The target was a Single Cache domain-containing protein from Pseudomonadota.

Target sequence: MKLRLNLSIFMFFLLPLQICFAHDHSTKGTEEEAKILLERAINILKVNEVVGLTMITIPSGGFHTKDLYPFCFNLDGVLMAHPYNLGASIKNFTSEDGKKLGEEMLTKAEEGKLSKISYVLPIYENGKLTEKKAEKTTLYTKVGGFVCASGFYK

Starting minibinder sequence: MEEVIKEAERLFEEWIEKKKKDPKKYDRRVFLGEVFKRFPDVDANIVYSLVIELLDLDKTFDKLE

Computed backbone of the complex, before any changes:
């Protein structure tokens, strides 16, 4: 009797948790969620620059949730915070649909203003480039010596 | 200060060779972590700036997202 009750409680406790984690519609972030992450990143950077850059990059503090993450680059276009591409230059980055994203964000970013740019990126599967493409919109602004951004897929 | 720079350069060369063999395991933030781990008592602003300067030598993107 004791063993069966323990096994039932244990199995019941584990089964709902596994089903909850198996949902396949939870990975795509919204524009509002991307905006909130960007605003959080800006607020931390205003308090402590290296802490903010580090939290974005590791990431920690919920800065990579779903498919969302903020990133920052300096005014020369070097990624000062990025979970994947830290230290690379976005200055000459051109999207699949021919937009010069780095140049546009560097030129148009304004402190206290939230700007948008939409563009097309290639999709990778198993680390390999496919013929598939995705539309992404990136929100961006200027803070101190950085441009900070957060993108979401449409 | 020269010793920190020289050791960070050695760690960068080591990381480059590891990344060639296993790029998913040895991403750019692994290098950041290795330098912080090596110099826990050095000013974090100095460590971060040095890491960025070294990573900027590798002009590739690890992931387009």
């Amino acid at each position: 009797m004791k063993l069966r009750l323990n096994l039932s409680i244990f199995m019941f406790f584990l089964l709902p948790l596994q089903i909850c984690f198996a949902h396949d519609h939870s990975t795509k972030g919204t524009e509002e969620e991307a905006k909130i992450l960007l605003e959080r990143a800006i607020n931390i950077l205003k308090v402590n620059e290296v802490v903010g850059l580090t939290m974005i990059t590791i990431p920690s503090g919920g800065f990579h949730t779903k498919d969302l993450y903020p990133f920052c680059f300096n005014l020369d276009g070097v990624l000062m915070a990025h979970p994947y591409n830290l230290g690379a230059s976005i200055k000459n980055f051109t999207s699949e649909d021919g937009k010069k994203l780095g140049e546009e964000m560097l030129t148009k970013a304004e402190e206290g203003k939230l700007s948008k740019i939409s563009y097309v990126l290639p999709i990778y599967e198993n680390g390999k480039l496919t013929e598939k493409k995705a539309e992404k919109t990136t929100l961006y602004t200027k803070v101190g010596g950085f441009v900070c951004a957060s993108g979401f897929y449409k | 200060m020269e010793e920190v720079i020289k050791e960070a350069e050695r760690l960068f060369e080591e990381w480059i060779e590891k990344k060639k063999k296993d790029p998913k395991k040895y991403d750019r933030r692994v290098f950041l972590g290795e330098v912080f781990k090596r110099f826990p008592d050095v000013d974090a602003n100095i460590v971060y700036s040095l890491v960025i300067e070294l990573l900027d030598l590798d002009k590739t993107f690890d992931k387009l997202e």

No binding measurements were used here, and every structure and outcome was predicted.

In round 1, the Leu55→Gly variant was predicted to bind far worse than the starting design, which remained the reference (the best design so far). Binder Leu55, in helix 3, had rested against target Leu86, and the variant could not be placed reliably. Glycine probably both removed this hydrophobic contact and destabilized the helix.

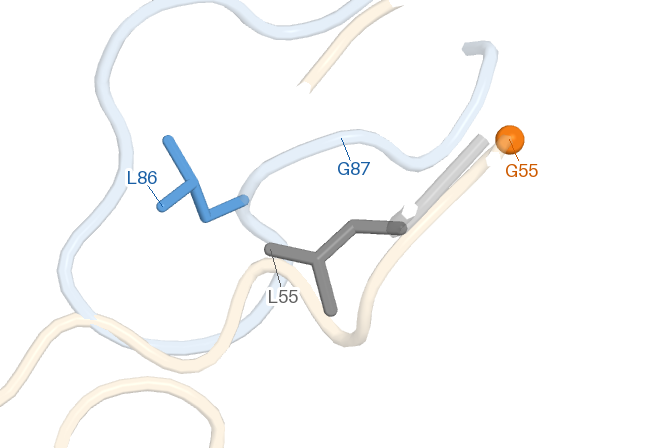
Leu55→Gly overlaid on the reference pose near target Leu86 and Gly87, with the old side chain gray, the new one orange and target residues blue. In every panel, a dashed line is a polar contact in that particular model; only those that persist from model to model count as bonds in the text.

In round 2, the computed outcome of Arg29→Tyr was a large loss of binding. The arginine, in helix 2, had hydrogen-bonded to the backbone of target Ile58. No dependable complex emerged with tyrosine, whose rigid ring may have been unable to reproduce that interaction.

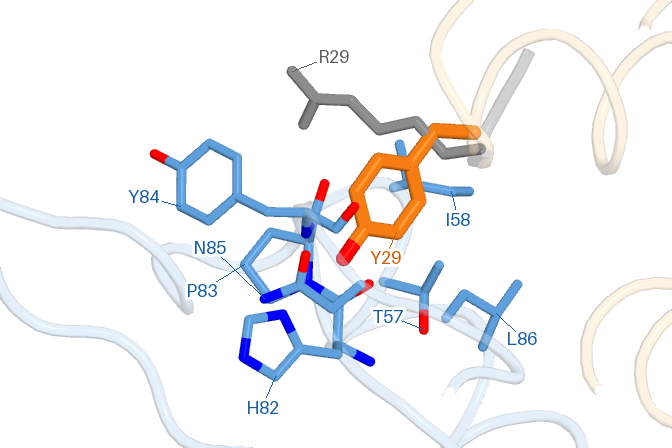
Arg29→Tyr overlaid on the reference pose near target Thr57, Ile58 and Pro83.

With Lys24→Glu in round 3, predicted binding rose, and the variant became the reference. Neither residue at this loop position touched the target consistently, although binder Arg29 gained a hydrogen bond to the backbone of target Pro83. Any benefit was presumably indirect.

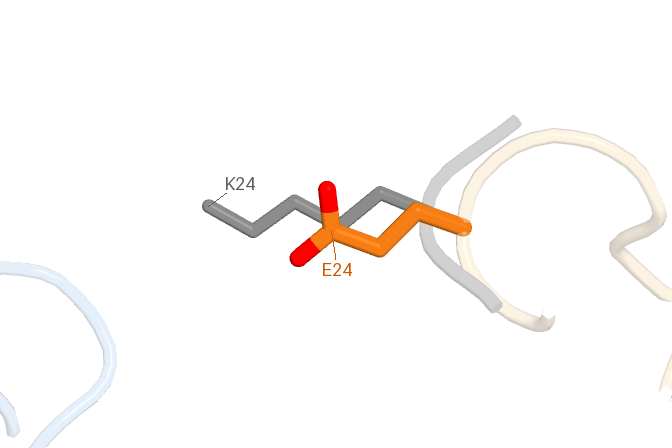
Lys24→Glu, with no target residue near enough to be drawn.

In round 4, the modelled effect of Glu65→Ile on binding was favorable, and the mutation was kept. The C-terminal glutamate had formed backbone hydrogen bonds with target Tyr69 and Lys136. Isoleucine exchanged the Tyr69 bond for one to target Tyr119 and nestled against target Phe71, Ile90 and Phe93, suggesting that this hydrophobic patch suited a nonpolar side chain.

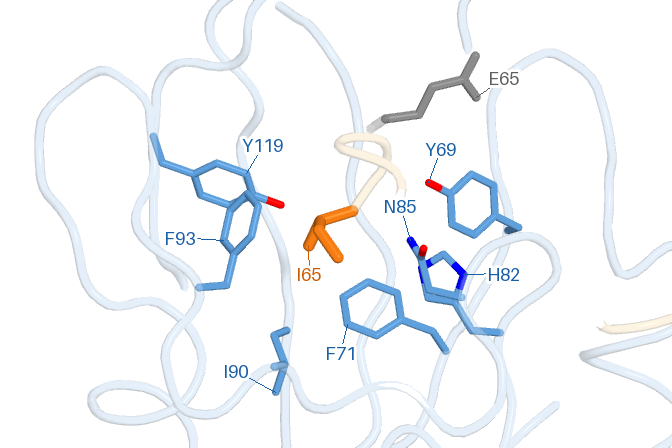
Glu65→Ile near target Phe71, Ile90 and Phe93, with the earlier binder overlaid on the new pose.

Once Arg29→Met was made in round 5, the binder was expected to grip the target far more loosely than the reference did. Methionine still lay against target Thr57 and Ile58 and reached Pro59, but lost the hydrogen bonds to the target backbone at Ile58 and Pro83. Together with the tyrosine result, this suggested a need for arginine's long, flexible hydrogen-bond donor.

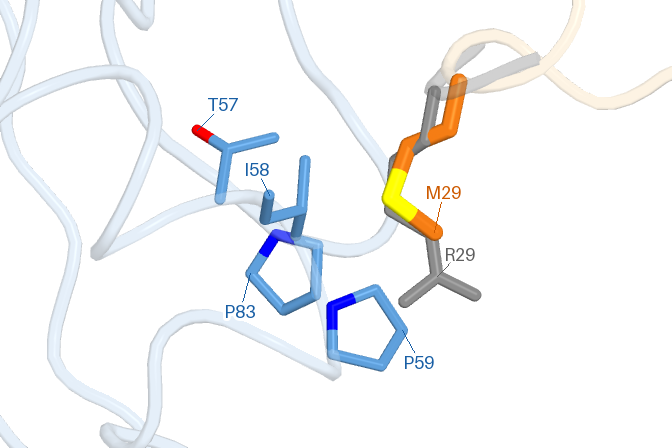
Arg29→Met beside target Thr57, Ile58, Pro59 and Pro83.

The Tyr48→Ala variant of round 6 was predicted to bind far worse, and its placement was uncertain. From helix 3, the tyrosine had contacted target Val50, Leu53, Thr54 and Met80, hydrogen-bonding to Thr57 and the backbones of Leu53 and Met80. Alanine offered neither ring nor hydroxyl, which likely explained the loss.

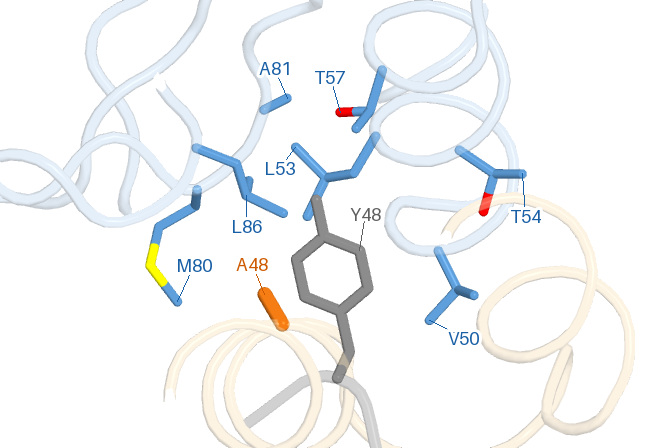
Tyr48→Ala among target Val50, Leu53, Thr54, Thr57 and Met80.

In round 7, the outcome of Asp62→Ala was no real change in predicted binding, so the reference stood. This residue in the binder's tail bonded to target Asn85 through its backbone, which alanine did too.

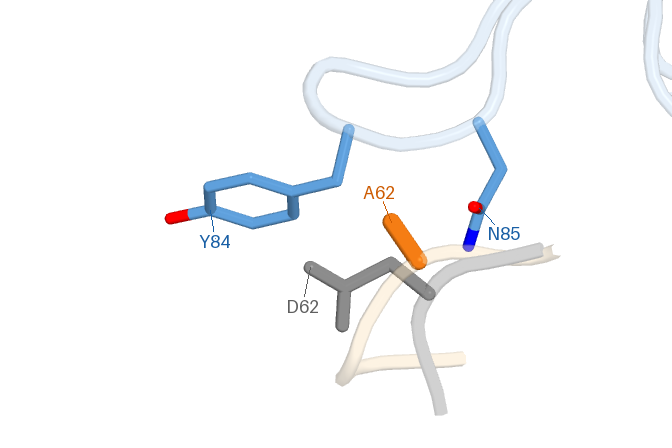
Asp62→Ala beside target Tyr84 and Asn85.

Given Leu64→Arg in round 8, modelled binding rose sharply, making this the new reference. Arginine retained leucine's contact with target Tyr84 and its backbone hydrogen bonds to target His82 and Asn85, while also reaching target Tyr124. Binder Asp62 and Lys63 gained hydrogen bonds to that same tyrosine. A long cationic side chain suits aromatic neighbors and may have seated the whole tail better.

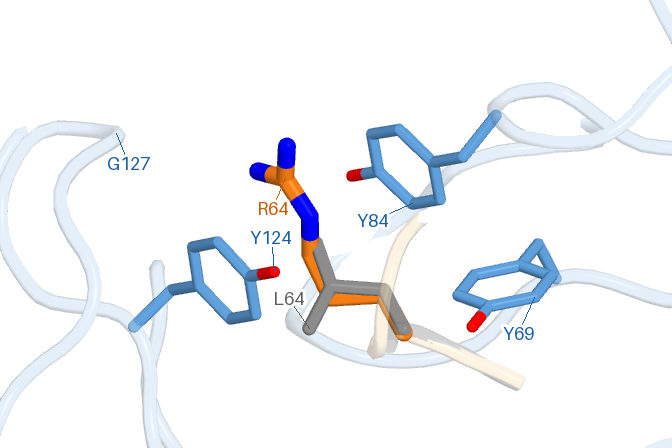
Leu64→Arg near target Tyr69, Tyr84 and Tyr124.

In round 9, the predicted effect of Asp62→Trp was strongly detrimental. The aspartate by now touched target Tyr84 and hydrogen-bonded to target Tyr124. Tryptophan lost both interactions, though it still leaned on Tyr124, and a new salt bridge from binder Lys63 to target Glu96 did not compensate. Since alanine had been tolerated in the earlier reference, bulk may have mattered as well as the lost bond.

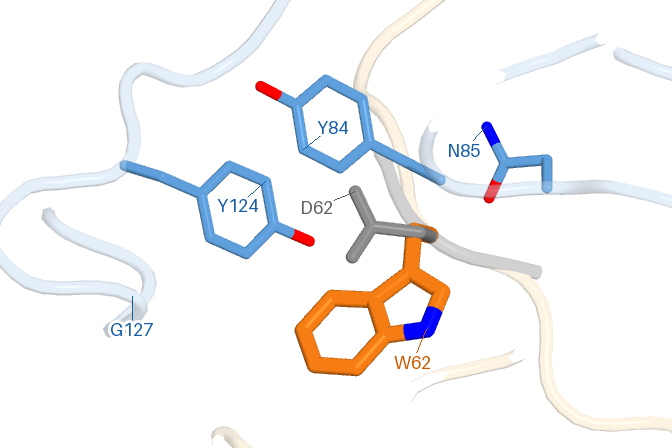
Asp62→Trp near target Tyr84, Asn85 and Tyr124.

After Arg64→Trp in round 10, the binder was expected to hold the target much more loosely than the reference did. Whereas arginine had lain against target Tyr84 and Tyr124, tryptophan only grazed target His82, Asn85, Leu121 and Tyr124. The rigid indole probably fitted poorly, disrupting backbone hydrogen bonds that both leucine and arginine had allowed.

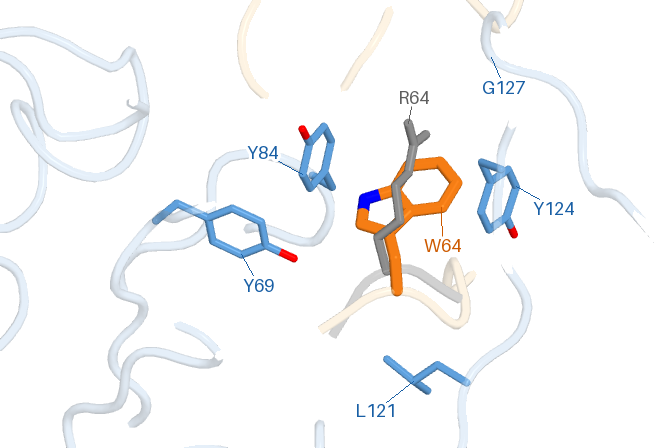
Arg64→Trp near target Tyr84, Leu121 and Tyr124.

In round 11, the Arg28→Glu + Ile52→Leu variant was computed to bind far worse and yielded no trustworthy pose. Binder Arg28, in helix 2, had contacted target Asn85 and Leu86 and hydrogen-bonded to the latter's backbone. Binder Ile52, in helix 3, had touched target Met80, Leu86 and Gly87. The charge reversal, the altered branching or both could have been responsible.

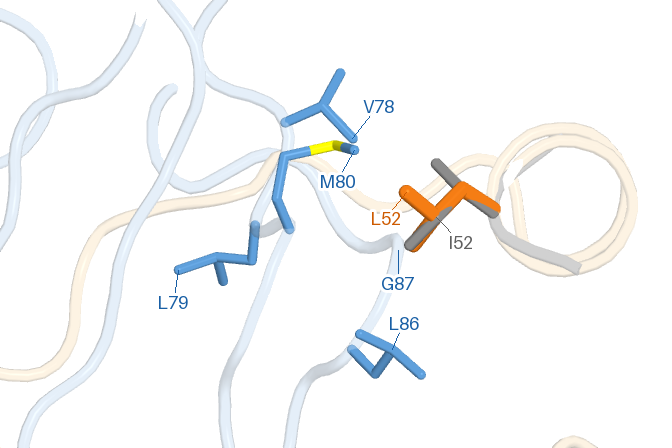
Ile52→Leu overlaid on the reference pose near target Met80, Leu86 and Gly87.

The outcome of Asp27→Lys + Asp56→Lys in round 12 was a gain in predicted binding, and both mutations were carried forward. Binder loop position 27, previously without a steady partner, now met target Tyr84. Position 56, in helix 3, went from brushing target Gly87 to resting on target Val78. Lysine's reach or charge may have helped, but neither mutation was tested alone.

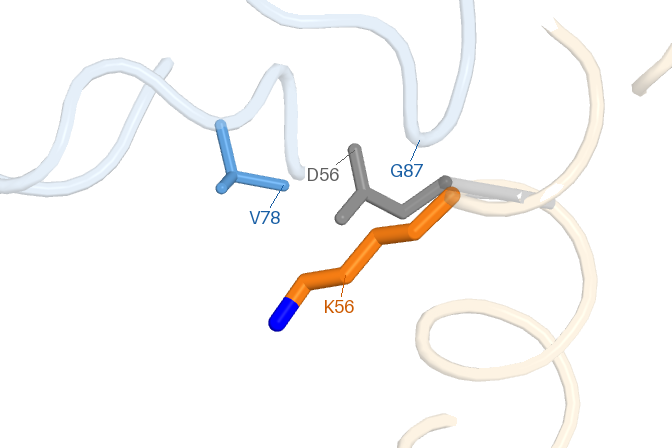
Asp56→Lys beside target Val78 and Gly87.

With Leu32→Thr in round 13, computed binding dropped. The leucine, in helix 2, had spanned target Thr57 and Leu86, whereas threonine reached only Leu86, and binder Lys27 and Arg28 also lost contacts. The shorter, more polar side chain probably filled this space less well.

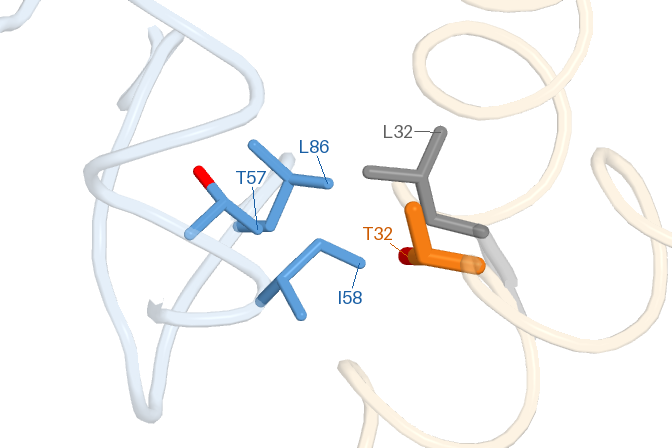
Leu32→Thr near target Thr57, Ile58 and Leu86.

In round 14, the modelled effect of Thr60→Val was neutral, and it was not retained. This tail threonine had only skimmed target Ala88, and valine made no lasting contact, consistent with a peripheral position.

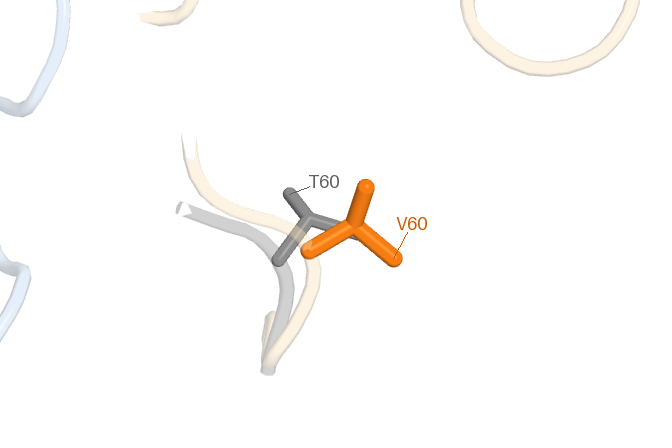
Thr60→Val, with no target residue within drawing range.

Once Asn45→Ser was made in round 15, the binder was expected to grip about as tightly as the reference, which stayed unchanged. Contact between this helix 3 position and target Val50 became marginal, so it apparently contributed little.

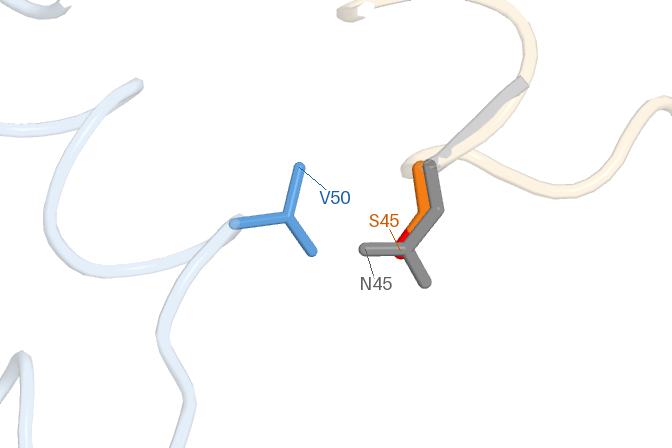
Asn45→Ser beside target Val50.

In round 16, the Phe61→Tyr variant was predicted to bind about as well as the reference and was not adopted. The tail phenylalanine had touched target Leu79, Asn85, Ala88, Ile90 and Phe93, while tyrosine kept only Phe93. The contacts did not explain this tolerance.

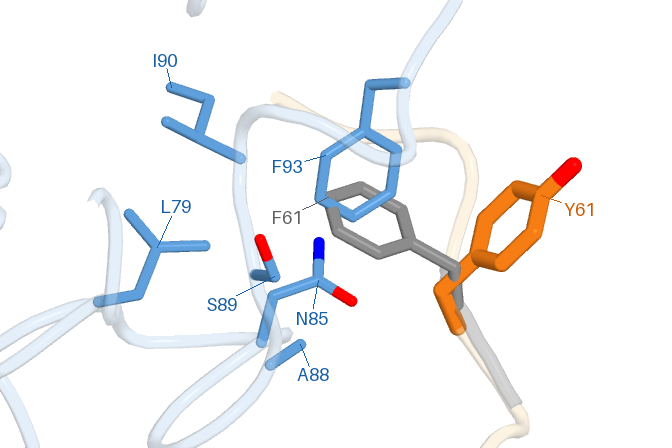
Phe61→Tyr near target Leu79, Ala88, Ile90 and Phe93.

The best design overall came from round 12 and was predicted to bind far better than the start, with a confidently modelled interface. It carried Lys24→Glu + Asp27→Lys + Asp56→Lys + Leu64→Arg + Glu65→Ile.

Final sequence: MEEVIKEAERLFEEWIEKKKKDPEKYKRRVFLGEVFKRFPDVDANIVYSLVIELLKLDKTFDKRI

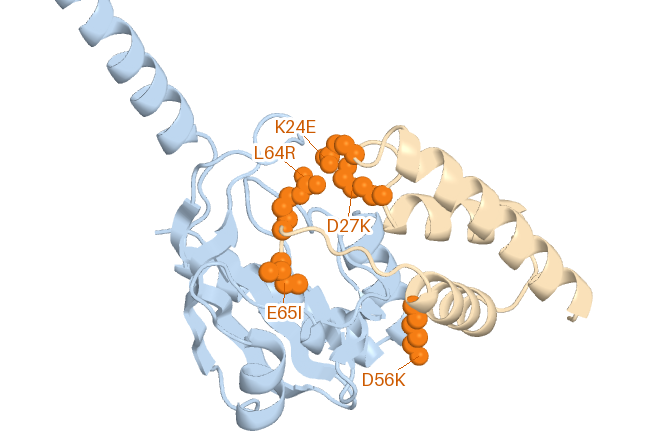
The final complex, with the target pale blue, the binder pale orange and side chains differing from the start as orange spheres.

Overall, the predictions favored a binder that engaged this target through both its helices and its C-terminal tail. In the helices, they favored Tyr48 for combined packing and hydrogen bonding, Arg29 as a donor to the target backbone, and hydrophobic Leu32 and Leu55 around target Leu86. Binder Arg28 and Ile52 were supported only as a pair. In the tail, they favored Arg64 against target Tyr84 and Tyr124, nonpolar Ile65 against target Ile90 and Phe93, and a small residue at position 62. Binder Glu24 and the paired lysines at 27 and 56 added predicted affinity, while positions 45, 60 and 61 tolerated conservative changes. The predictions argued against shrinking binder residues 32, 48 or 55, replacing Arg29 with tyrosine or methionine, and placing tryptophan at 62 or 64.